Scientist: The target is an AhpC/TSA family protein from Chitinophagaceae: MRIPFVLLMLVSLFACDKYKERISSVELITSDLKKDSLFKGLVKLTFNSIPESMLQDSLAFLVLPVQAICPSCREKTVDSIVKYQHHLPDKHFIIISANGGRKLINSFFKEEHKRLPVIEGKLFLDSTNMAHRYELYEDKPTMYYTYRGKAYKKVSSMPATVRKDLHQFFSGNSDLQ

The starting antibody Fv, numbered sequentially along each chain: VH: QVQLVQSGAEVKKPGSSVKVSCKASGGSISRYEVSWVRQAPGQGLEWMGWIITVQRQINYAQKFQGRVIITADESSNTAYMELNSLKSEDTAVYYCAKARVYFGDVEEDDDDDAFDIWGQGTMVTVSS VL: DIVLTQTPLSLPVSLGDQASISCRSSQSLLHPSGDTYLHWYLQKPGQSPKLLIYKVSNRYSGVPDRFSGSGSGTDFTLKISRVEAEDLGVYFCSQDLDDEEYTFGAGTKLELK

The predicted pose of the binder on its target:
Amino acid sequence: MRIPFVLLMLVSLFACDKYKERISSVELITSDLKKDSLFKGLVKLTFNSIPESMLQDSLAFLVLPVQAICPSCREKTVDSIVKYQHHLPDKHFIIISANGGRKLINSFFKEEHKRLPVIEGKLFLDSTNMAHRYELYEDKPTMYYTYRGKAYKKVSSMPATVRKDLHQFFSGNSDLQ
Amino acid sequence: QVQLVQSGAEVKKPGSSVKVSCKASGGSISRYEVSWVRQAPGQGLEWMGWIITVQRQINYAQKFQGRVIITADESSNTAYMELNSLKSEDTAVYYCAKARVYFGDVEEDDDDDAFDIWGQGTMVTVSS
Amino acid sequence: DIVLTQTPLSLPVSLGDQASISCRSSQSLLHPSGDTYLHWYLQKPGQSPKLLIYKVSNRYSGVPDRFSGSGSGTDFTLKISRVEAEDLGVYFCSQDLDDEEYTFGAGTKLELK
Repeated sequence: MRIPFVLLMLVSLFACDKYKERISSVELITSDLKKDSLFKGLVKLTFNSIPESMLQDSLAFLVLPVQAICPSCREKTVDSIVKYQHHLPDKHFIIISANGGRKLINSFFKEEHKRLPVIEGKLFLDSTNMAHRYELYEDKPTMYYTYRGKAYKKVSSMPATVRKDLHQFFSGNSDLQ
Repeated sequence: QVQLVQSGAEVKKPGSSVKVSCKASGGSISRYEVSWVRQAPGQGLEWMGWIITVQRQINYAQKFQGRVIITADESSNTAYMELNSLKSEDTAVYYCAKARVYFGDVEEDDDDDAFDIWGQGTMVTVSS
Repeated sequence: DIVLTQTPLSLPVSLGDQASISCRSSQSLLHPSGDTYLHWYLQKPGQSPKLLIYKVSNRYSGVPDRFSGSGSGTDFTLKISRVEAEDLGVYFCSQDLDDEEYTFGAGTKLELK
């Protein structure tokens, strides 16, 4: 009986835009060219601080554009960065981007009565917003998971998912608290 | 009571290179924006570039791009500026200067955005 | 590049005079964060520059209250209400608006008549 299956597929297609956007902040990256270009951009924004022996491992990157995102998502991401600054998982990296330099980034932390943390070798400032040119974000805090020099998973955090997405990003060795 | 102490005066020939050191005490050089600024005799101040070691970021003034190399060594708490292909026009006093970069759990005031501490200067004379 | 134009280049004074030094920027120094990144330094003969005023009007620690800074956008002024002998030297304005290119004014020499 094919009628129920075809009807289910058509309903799924019509609802897919809205429900998939709500349910899934996660995109699996399938293009080999995209996997390579995204990884290259991420590594460039860490200014060669990742040891060459580590580049083949499973890595994770948080890209926070302070200007181009929802304020509540920015606030939660800033709070998580500050909260986990001493307990960031070993192979996790943070890139904070602004078109306005490090002074603008600093001002967003100060507005929340926080200080921009120093996480040596793991937190980086993209002061000329190259992350946008490298297509590393559109309008959301964005996390990348990489393996063997390829970005295979992208998480674009929406207001409804940002707490869960941040928890997953920081929860690697977060139990070390 | 941060202090920046620079290496001594140097006399160089055209076409050679000079490397000036800037050692910090009373604070960690890796947490500062360290700039290099030069002043030719009787002239004004000219910014050459900066380094922020904890962020692995370096920026060079366009005029010196390709001739200047700015580095830092955290273990010796020292920043360096190397200027290559020296010309007589490079005769100047070279200063290192720091600005406080607002990072980490520092309890101090965040109003130190300008060059608050300068080294004593290093005279580099380029003569044929 | 942002050009800073200082006037006058030489300012002869008597001790006790009021002094006023102008710095004009080729473009606004107002940053999107709301701060204005214009600073003033004093260089005495044979010495390194010393910070006087940061972000237009904030006196650096230990700077006497006879020094004041004002201005906005492209036009800035440093004032000394009563010049003392220790105030003699060359005054520079500077800007660090973005991370790419910092610049200085040519300097104003404050000297005795």

Colleague: Every structure and binding verdict here is a computed prediction, not a measurement.

Scientist: Writing H: and L: for the antibody chains and leaving target residues unprefixed, round one is H:Q55L in CDR-H2, where glutamine rests against Leu125. Is its predicted effect on affinity enhancing, neutral or detrimental?

Colleague: Enhancing, so it becomes the reference. Leucine keeps that contact, probably suiting the nonpolar strand residue better. Elsewhere, H:Asp113 gains a salt bridge to Lys103.

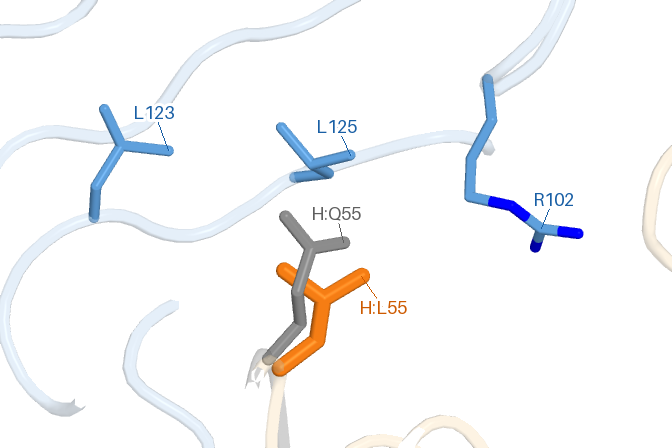
H:Q55L with Arg102, Leu123 and Leu125, showing the old side chain in gray, the new in orange and target residues in blue. The close-ups each come from a single predicted structure, whose polar contacts are dashed; the description keeps to bonds found in a majority of the models.

Scientist: Round two combines H:V106D, L:S33N and L:D99S. The valine grazes Arg115, and the serine Leu104 and Ser107. The aspartate contacts Gly101 and Ser127 and pairs with Arg102 and Lys103. Is this a predicted improvement?

Colleague: Yes, and all three carry forward. H:Asp106 hydrogen-bonds to Arg115 through its backbone, L:Ser99 hydrogen-bonds to Lys103, and L:Asn33 remains peripheral. An acid near Arg115 may help, but no edit earns individual credit.

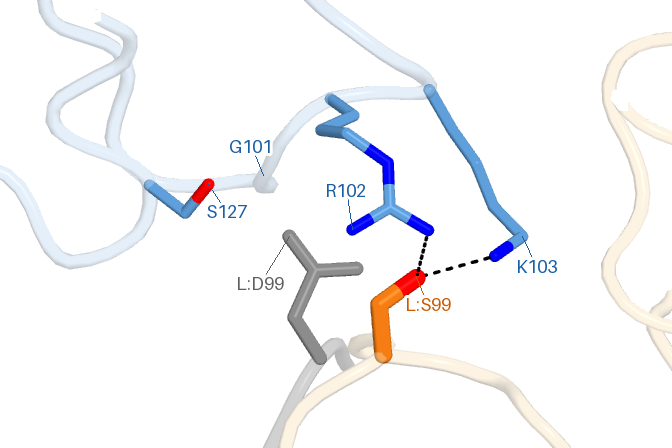
L:D99S with Gly101, Arg102, Lys103 and Ser127.

Scientist: Round three is L:Y37E with L:D96T. The tyrosine lies against Lys103, and the aspartate salt-bridges it. Is this variant predicted to bind more poorly than the reference?

Colleague: Yes, so both are dropped. L:Glu37 makes its own bridge to Lys103, but L:Thr96 has no lasting contact, and H:Asp113 and L:Ser99 lose their bonds to the lysine. One new ion pair apparently cannot replace that network.

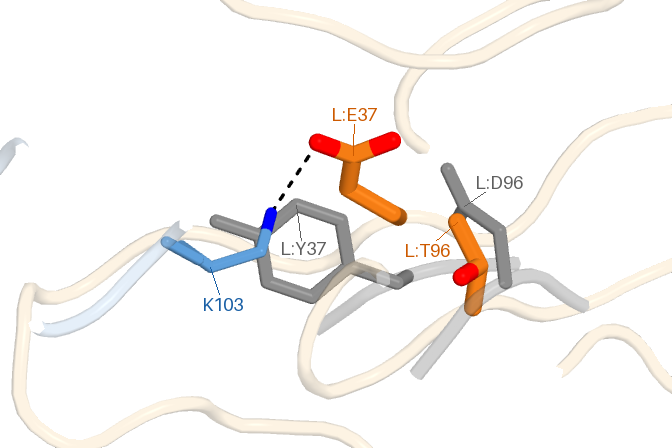
L:Y37E and L:D96T with Lys103.

Scientist: Round four pairs H:F103M with the reversion L:S99D. The phenylalanine leans on Arg102, and the serine bonds to Lys103. Any predicted binding penalty?

Colleague: None, and no bonus either, so the reference stays. Methionine meets Leu116 and Val118, and L:Asp99 bridges to Arg102, but salt bridges to Lys103 and Glu120 disappear. The gains and losses may cancel.

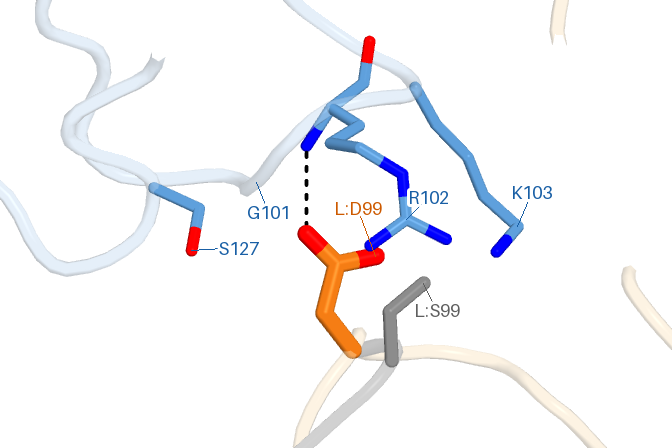
L:S99D with Gly101, Arg102, Lys103 and Ser127.

Scientist: Round five brings H:E107W in CDR-H3 and L:E100L in CDR-L3. The first glutamate only brushes Arg115, and the second touches Thr128. How would you classify the predicted effect?

Colleague: Strongly enhancing, making this the reference. Tryptophan packs against Arg102, Asn106, Leu116 and Leu125, while its backbone bonds to Arg115 and Leu116. H:Asp105 gains a backbone bond with Val118, and L:Leu100 covers Gly101 and Thr128. The large ring probably fills space between the target's helix and its leucines, though the two edits share the credit.

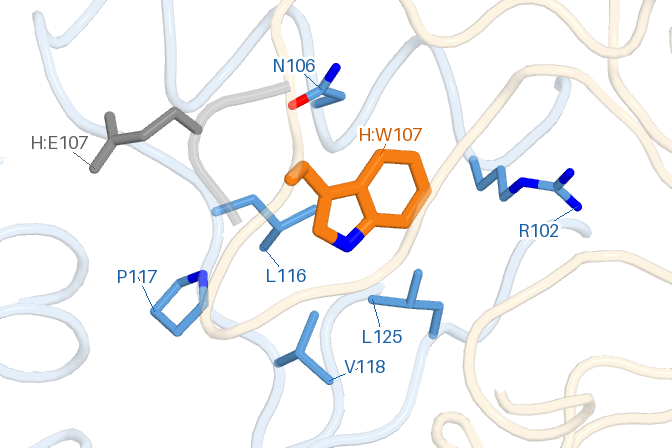
H:E107W, with the old binder laid onto the new pose, beside Arg102, Asn106, Leu116, Pro117, Val118 and Leu125.

Scientist: Round six is H:I52Y with L:D98N. Both old residues skim Arg102, the aspartate also Gly100 and Gly101. Does predicted binding improve?

Colleague: No, it regresses sharply, and neither stays. Neither replacement holds a contact, and CDR-H2 loses packing against Ser49, Glu120 and Leu125. Tyrosine may crowd that loop, or the lost charge may matter.

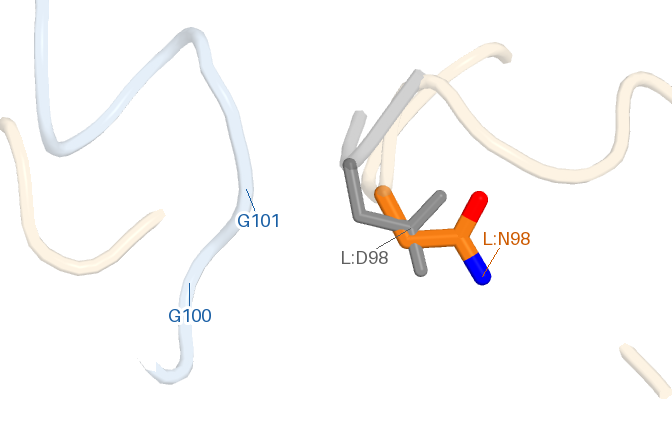
L:D98N with Gly100 and Gly101.

Scientist: Round seven combines H:D106V, H:W107D and L:H31N. The aspartate pairs with Arg115, the tryptophan spans Arg102, Asn106, Leu116 and Leu125, and the histidine lies on Lys103 and Leu104. Is modelled binding weaker than the reference's?

Colleague: Yes, far weaker, so all are discarded. H:Asp107 takes over the Arg115 bridge, H:Val106 hardly reaches it, and L:Asn31 bonds to the Gly100 backbone. Losing the tryptophan's packing and the backbone bonds to Leu116 and Val118 is a likely cause, though not an isolated one.

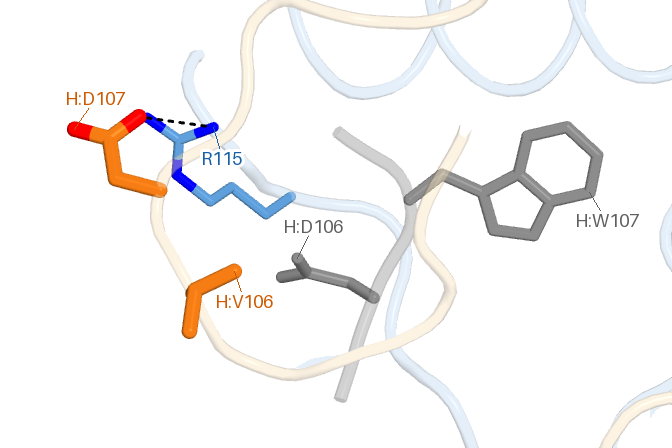
H:W107D and H:D106V beside Arg115, with the old binder laid onto the new pose.

Scientist: Round eight is H:R56T. This arginine touches Ser49, Gly121 and Phe124 and salt-bridges Glu120. Is a penalty expected?

Colleague: No, nor a gain, so arginine stays. Threonine keeps only the Phe124 contact, which suggests the bridge adds little, perhaps because water competes for it.

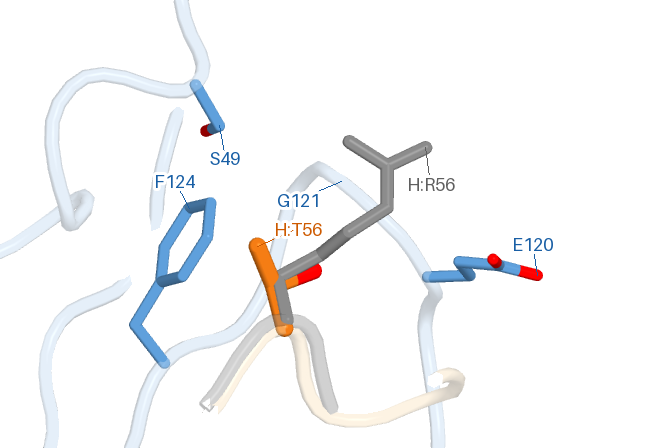
H:R56T with Ser49, Glu120, Gly121 and Phe124.

Scientist: Round nine takes H:I52Y, H:E108D and L:L97W. The old contacts are all faint: isoleucine with Arg102, glutamate with Asn106, Lys110 and Arg115, and leucine with Lys103. Enhancing, neutral or detrimental in the prediction?

Colleague: Strongly detrimental, and none is kept. H:Tyr52 packs against Arg102 and H:Asp108 bridges to Arg115, while L:Trp97 scarcely meets Lys103. But CDR-H2 loses contacts with Val118, Glu120 and Leu125. Both variants with H:Tyr52 disturb this loop, making it a suspect, although it never appears alone.

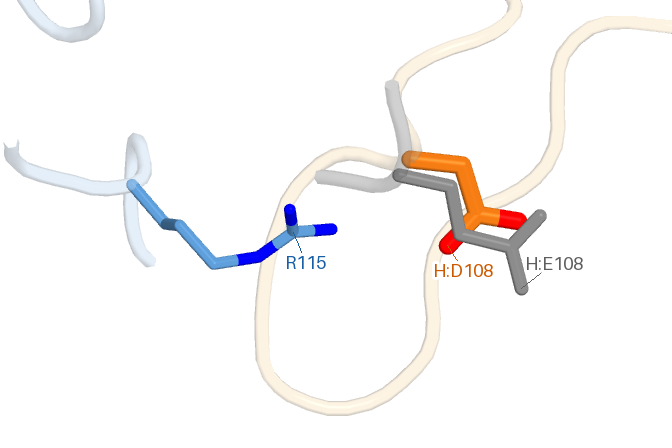
H:E108D with Arg115.

Scientist: Round ten is H:Q57K with L:D98S. Glutamine rests on Phe47 and Leu125 and bonds to the Leu125 backbone. The aspartate skirts Gly100 through Arg102. Is that a predicted improvement?

Colleague: No, a large regression, so the reference holds. No reliable pose emerges, leaving contacts unable to explain it. Both edits add net positive charge against a basic surface, which might contribute.

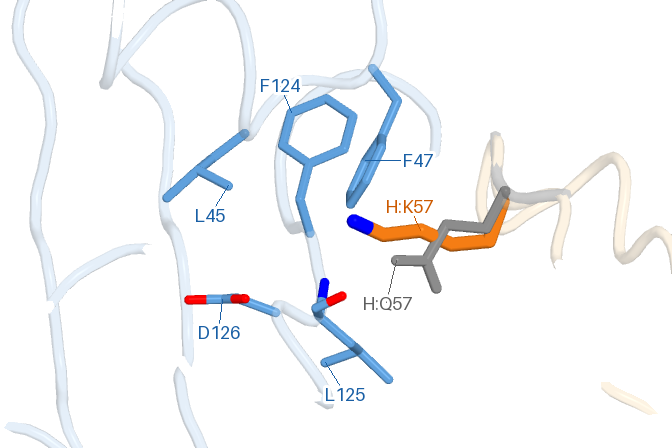
H:Q57K laid onto the earlier design's pose, with Leu45, Phe47, Phe124, Leu125 and Asp126.

Scientist: Round eleven is L:Y102R, whose tyrosine just reaches the target's Arg102. Should we expect poorer binding than the reference?

Colleague: Yes, much poorer, so tyrosine remains. The new arginine sits close to Arg102, and repulsion plausibly unsettles the site: H:Trp107 loses its Leu116 backbone bond, and both it and H:Gln57 lose packing on Leu125.

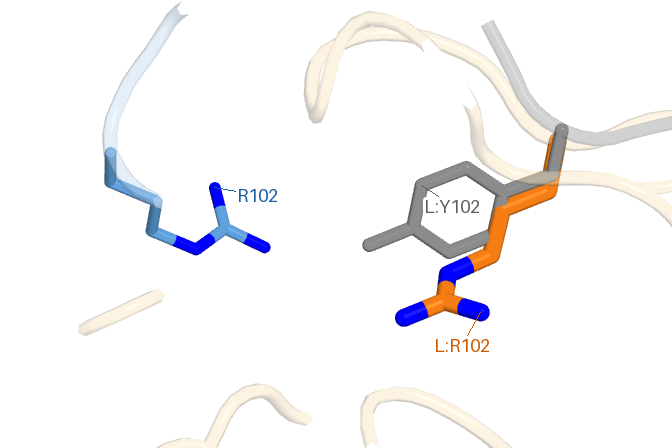
L:Y102R with the target's Arg102.

Scientist: Round twelve edits CDR-H3 with H:F103L, H:D111Q and H:D113P. The phenylalanine touches Val118, H:Asp111 contacts Lys103 and bonds to Asn106, and H:Asp113 bridges Arg102 and Lys103. Any computed penalty?

Colleague: Yes, a heavy one, and all are set aside. The pose shifts, leucine meets Asn106, and neither glutamine nor proline keeps a stable contact. Removing two acids from the basic helix probably hurts, and proline may also reshape the loop.

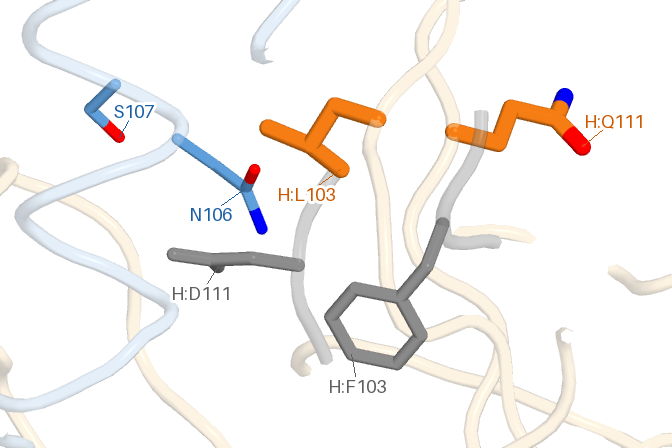
H:F103L and H:D111Q beside Asn106 and Ser107, with the old binder laid onto the new pose.

Scientist: Round thirteen is H:L55I with L:D98G. Leucine now sits against Val118, and the aspartate borders Gly100 through Arg102. Which class does the prediction give it?

Colleague: Detrimental by a wide margin, so neither carries forward. Isoleucine only grazes Val118, Phe124 and Leu125, and glycine loses the faint Arg102 contact. Branching nearer the backbone may spoil the fit. Every variant removing L:Asp98 also fares badly, so its charge may matter, but other edits always accompany it.

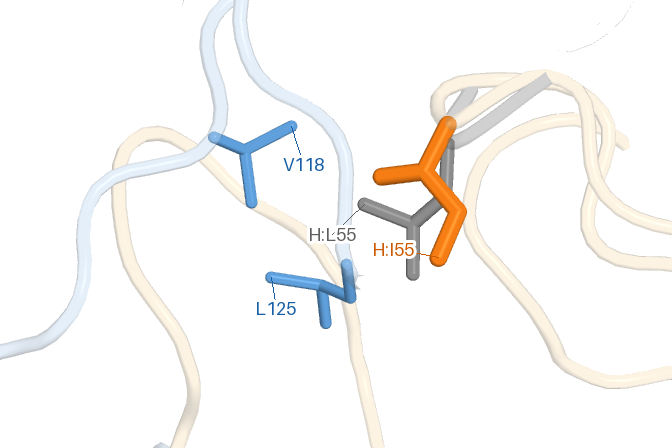
H:L55I with Val118 and Leu125.

Scientist: Round fourteen is L:L100P, where leucine covers Gly101 and Thr128. Does modelled binding improve?

Colleague: No, it falls steeply, and leucine stays. Proline makes no persistent contact, and CDR-H2 loses its hold on Glu120. Proline probably lacks the reach and may bend CDR-L3.

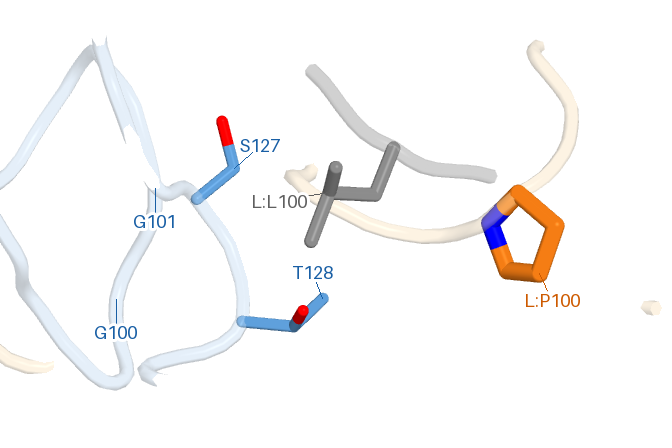
L:L100P with Gly100, Gly101, Ser127 and Thr128.

Scientist: Which design comes out best?

Colleague: The round five design, with a confidently modelled interface and far better predicted binding than the start. It carries H:Q55L, H:V106D, H:E107W, L:S33N, L:D99S and L:E100L: VH: QVQLVQSGAEVKKPGSSVKVSCKASGGSISRYEVSWVRQAPGQGLEWMGWIITVLRQINYAQKFQGRVIITADESSNTAYMELNSLKSEDTAVYYCAKARVYFGDDWEDDDDDAFDIWGQGTMVTVSS VL: DIVLTQTPLSLPVSLGDQASISCRSSQSLLHPNGDTYLHWYLQKPGQSPKLLIYKVSNRYSGVPDRFSGSGSGTDFTLKISRVEAEDLGVYFCSQDLDSLEYTFGAGTKLELK

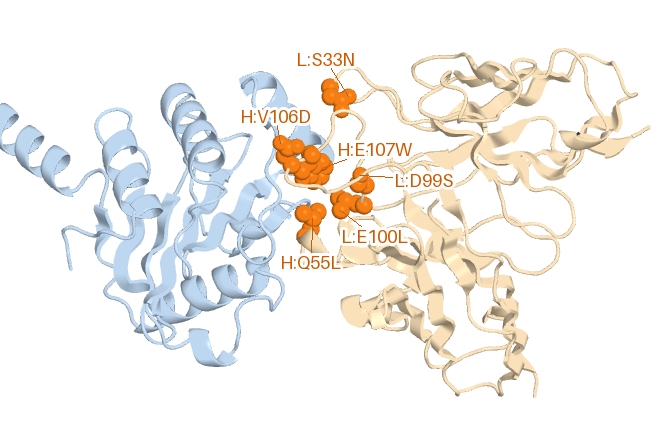
The final complex, with the target pale blue, the binder pale orange and side chains that differ from the start as orange spheres.

Scientist: What does this target want from a binder?

Colleague: The predictions favor nonpolar packing bordered by acids. That means a large aromatic at H:107 reaching Leu116 and Leu125, leucine at H:55 near Val118, and leucine at L:100 over Gly101 and Thr128. They favor keeping H:Gln57 against Phe47 and Leu125, along with CDR-H3's backbone bonds to Leu116 and Val118.

Acids at H:33, H:111, H:113 and L:96 suit Arg102 and Lys103, while those at H:106 and H:109 suit Arg115. Much of this rests on combined edits, and extra salt bridges do not guarantee a predicted gain. H:56 tolerates threonine. Avoid positive charge beside Arg102 and proline at L:100, and be wary of enlarging H:Ile52 or removing L:Asp98.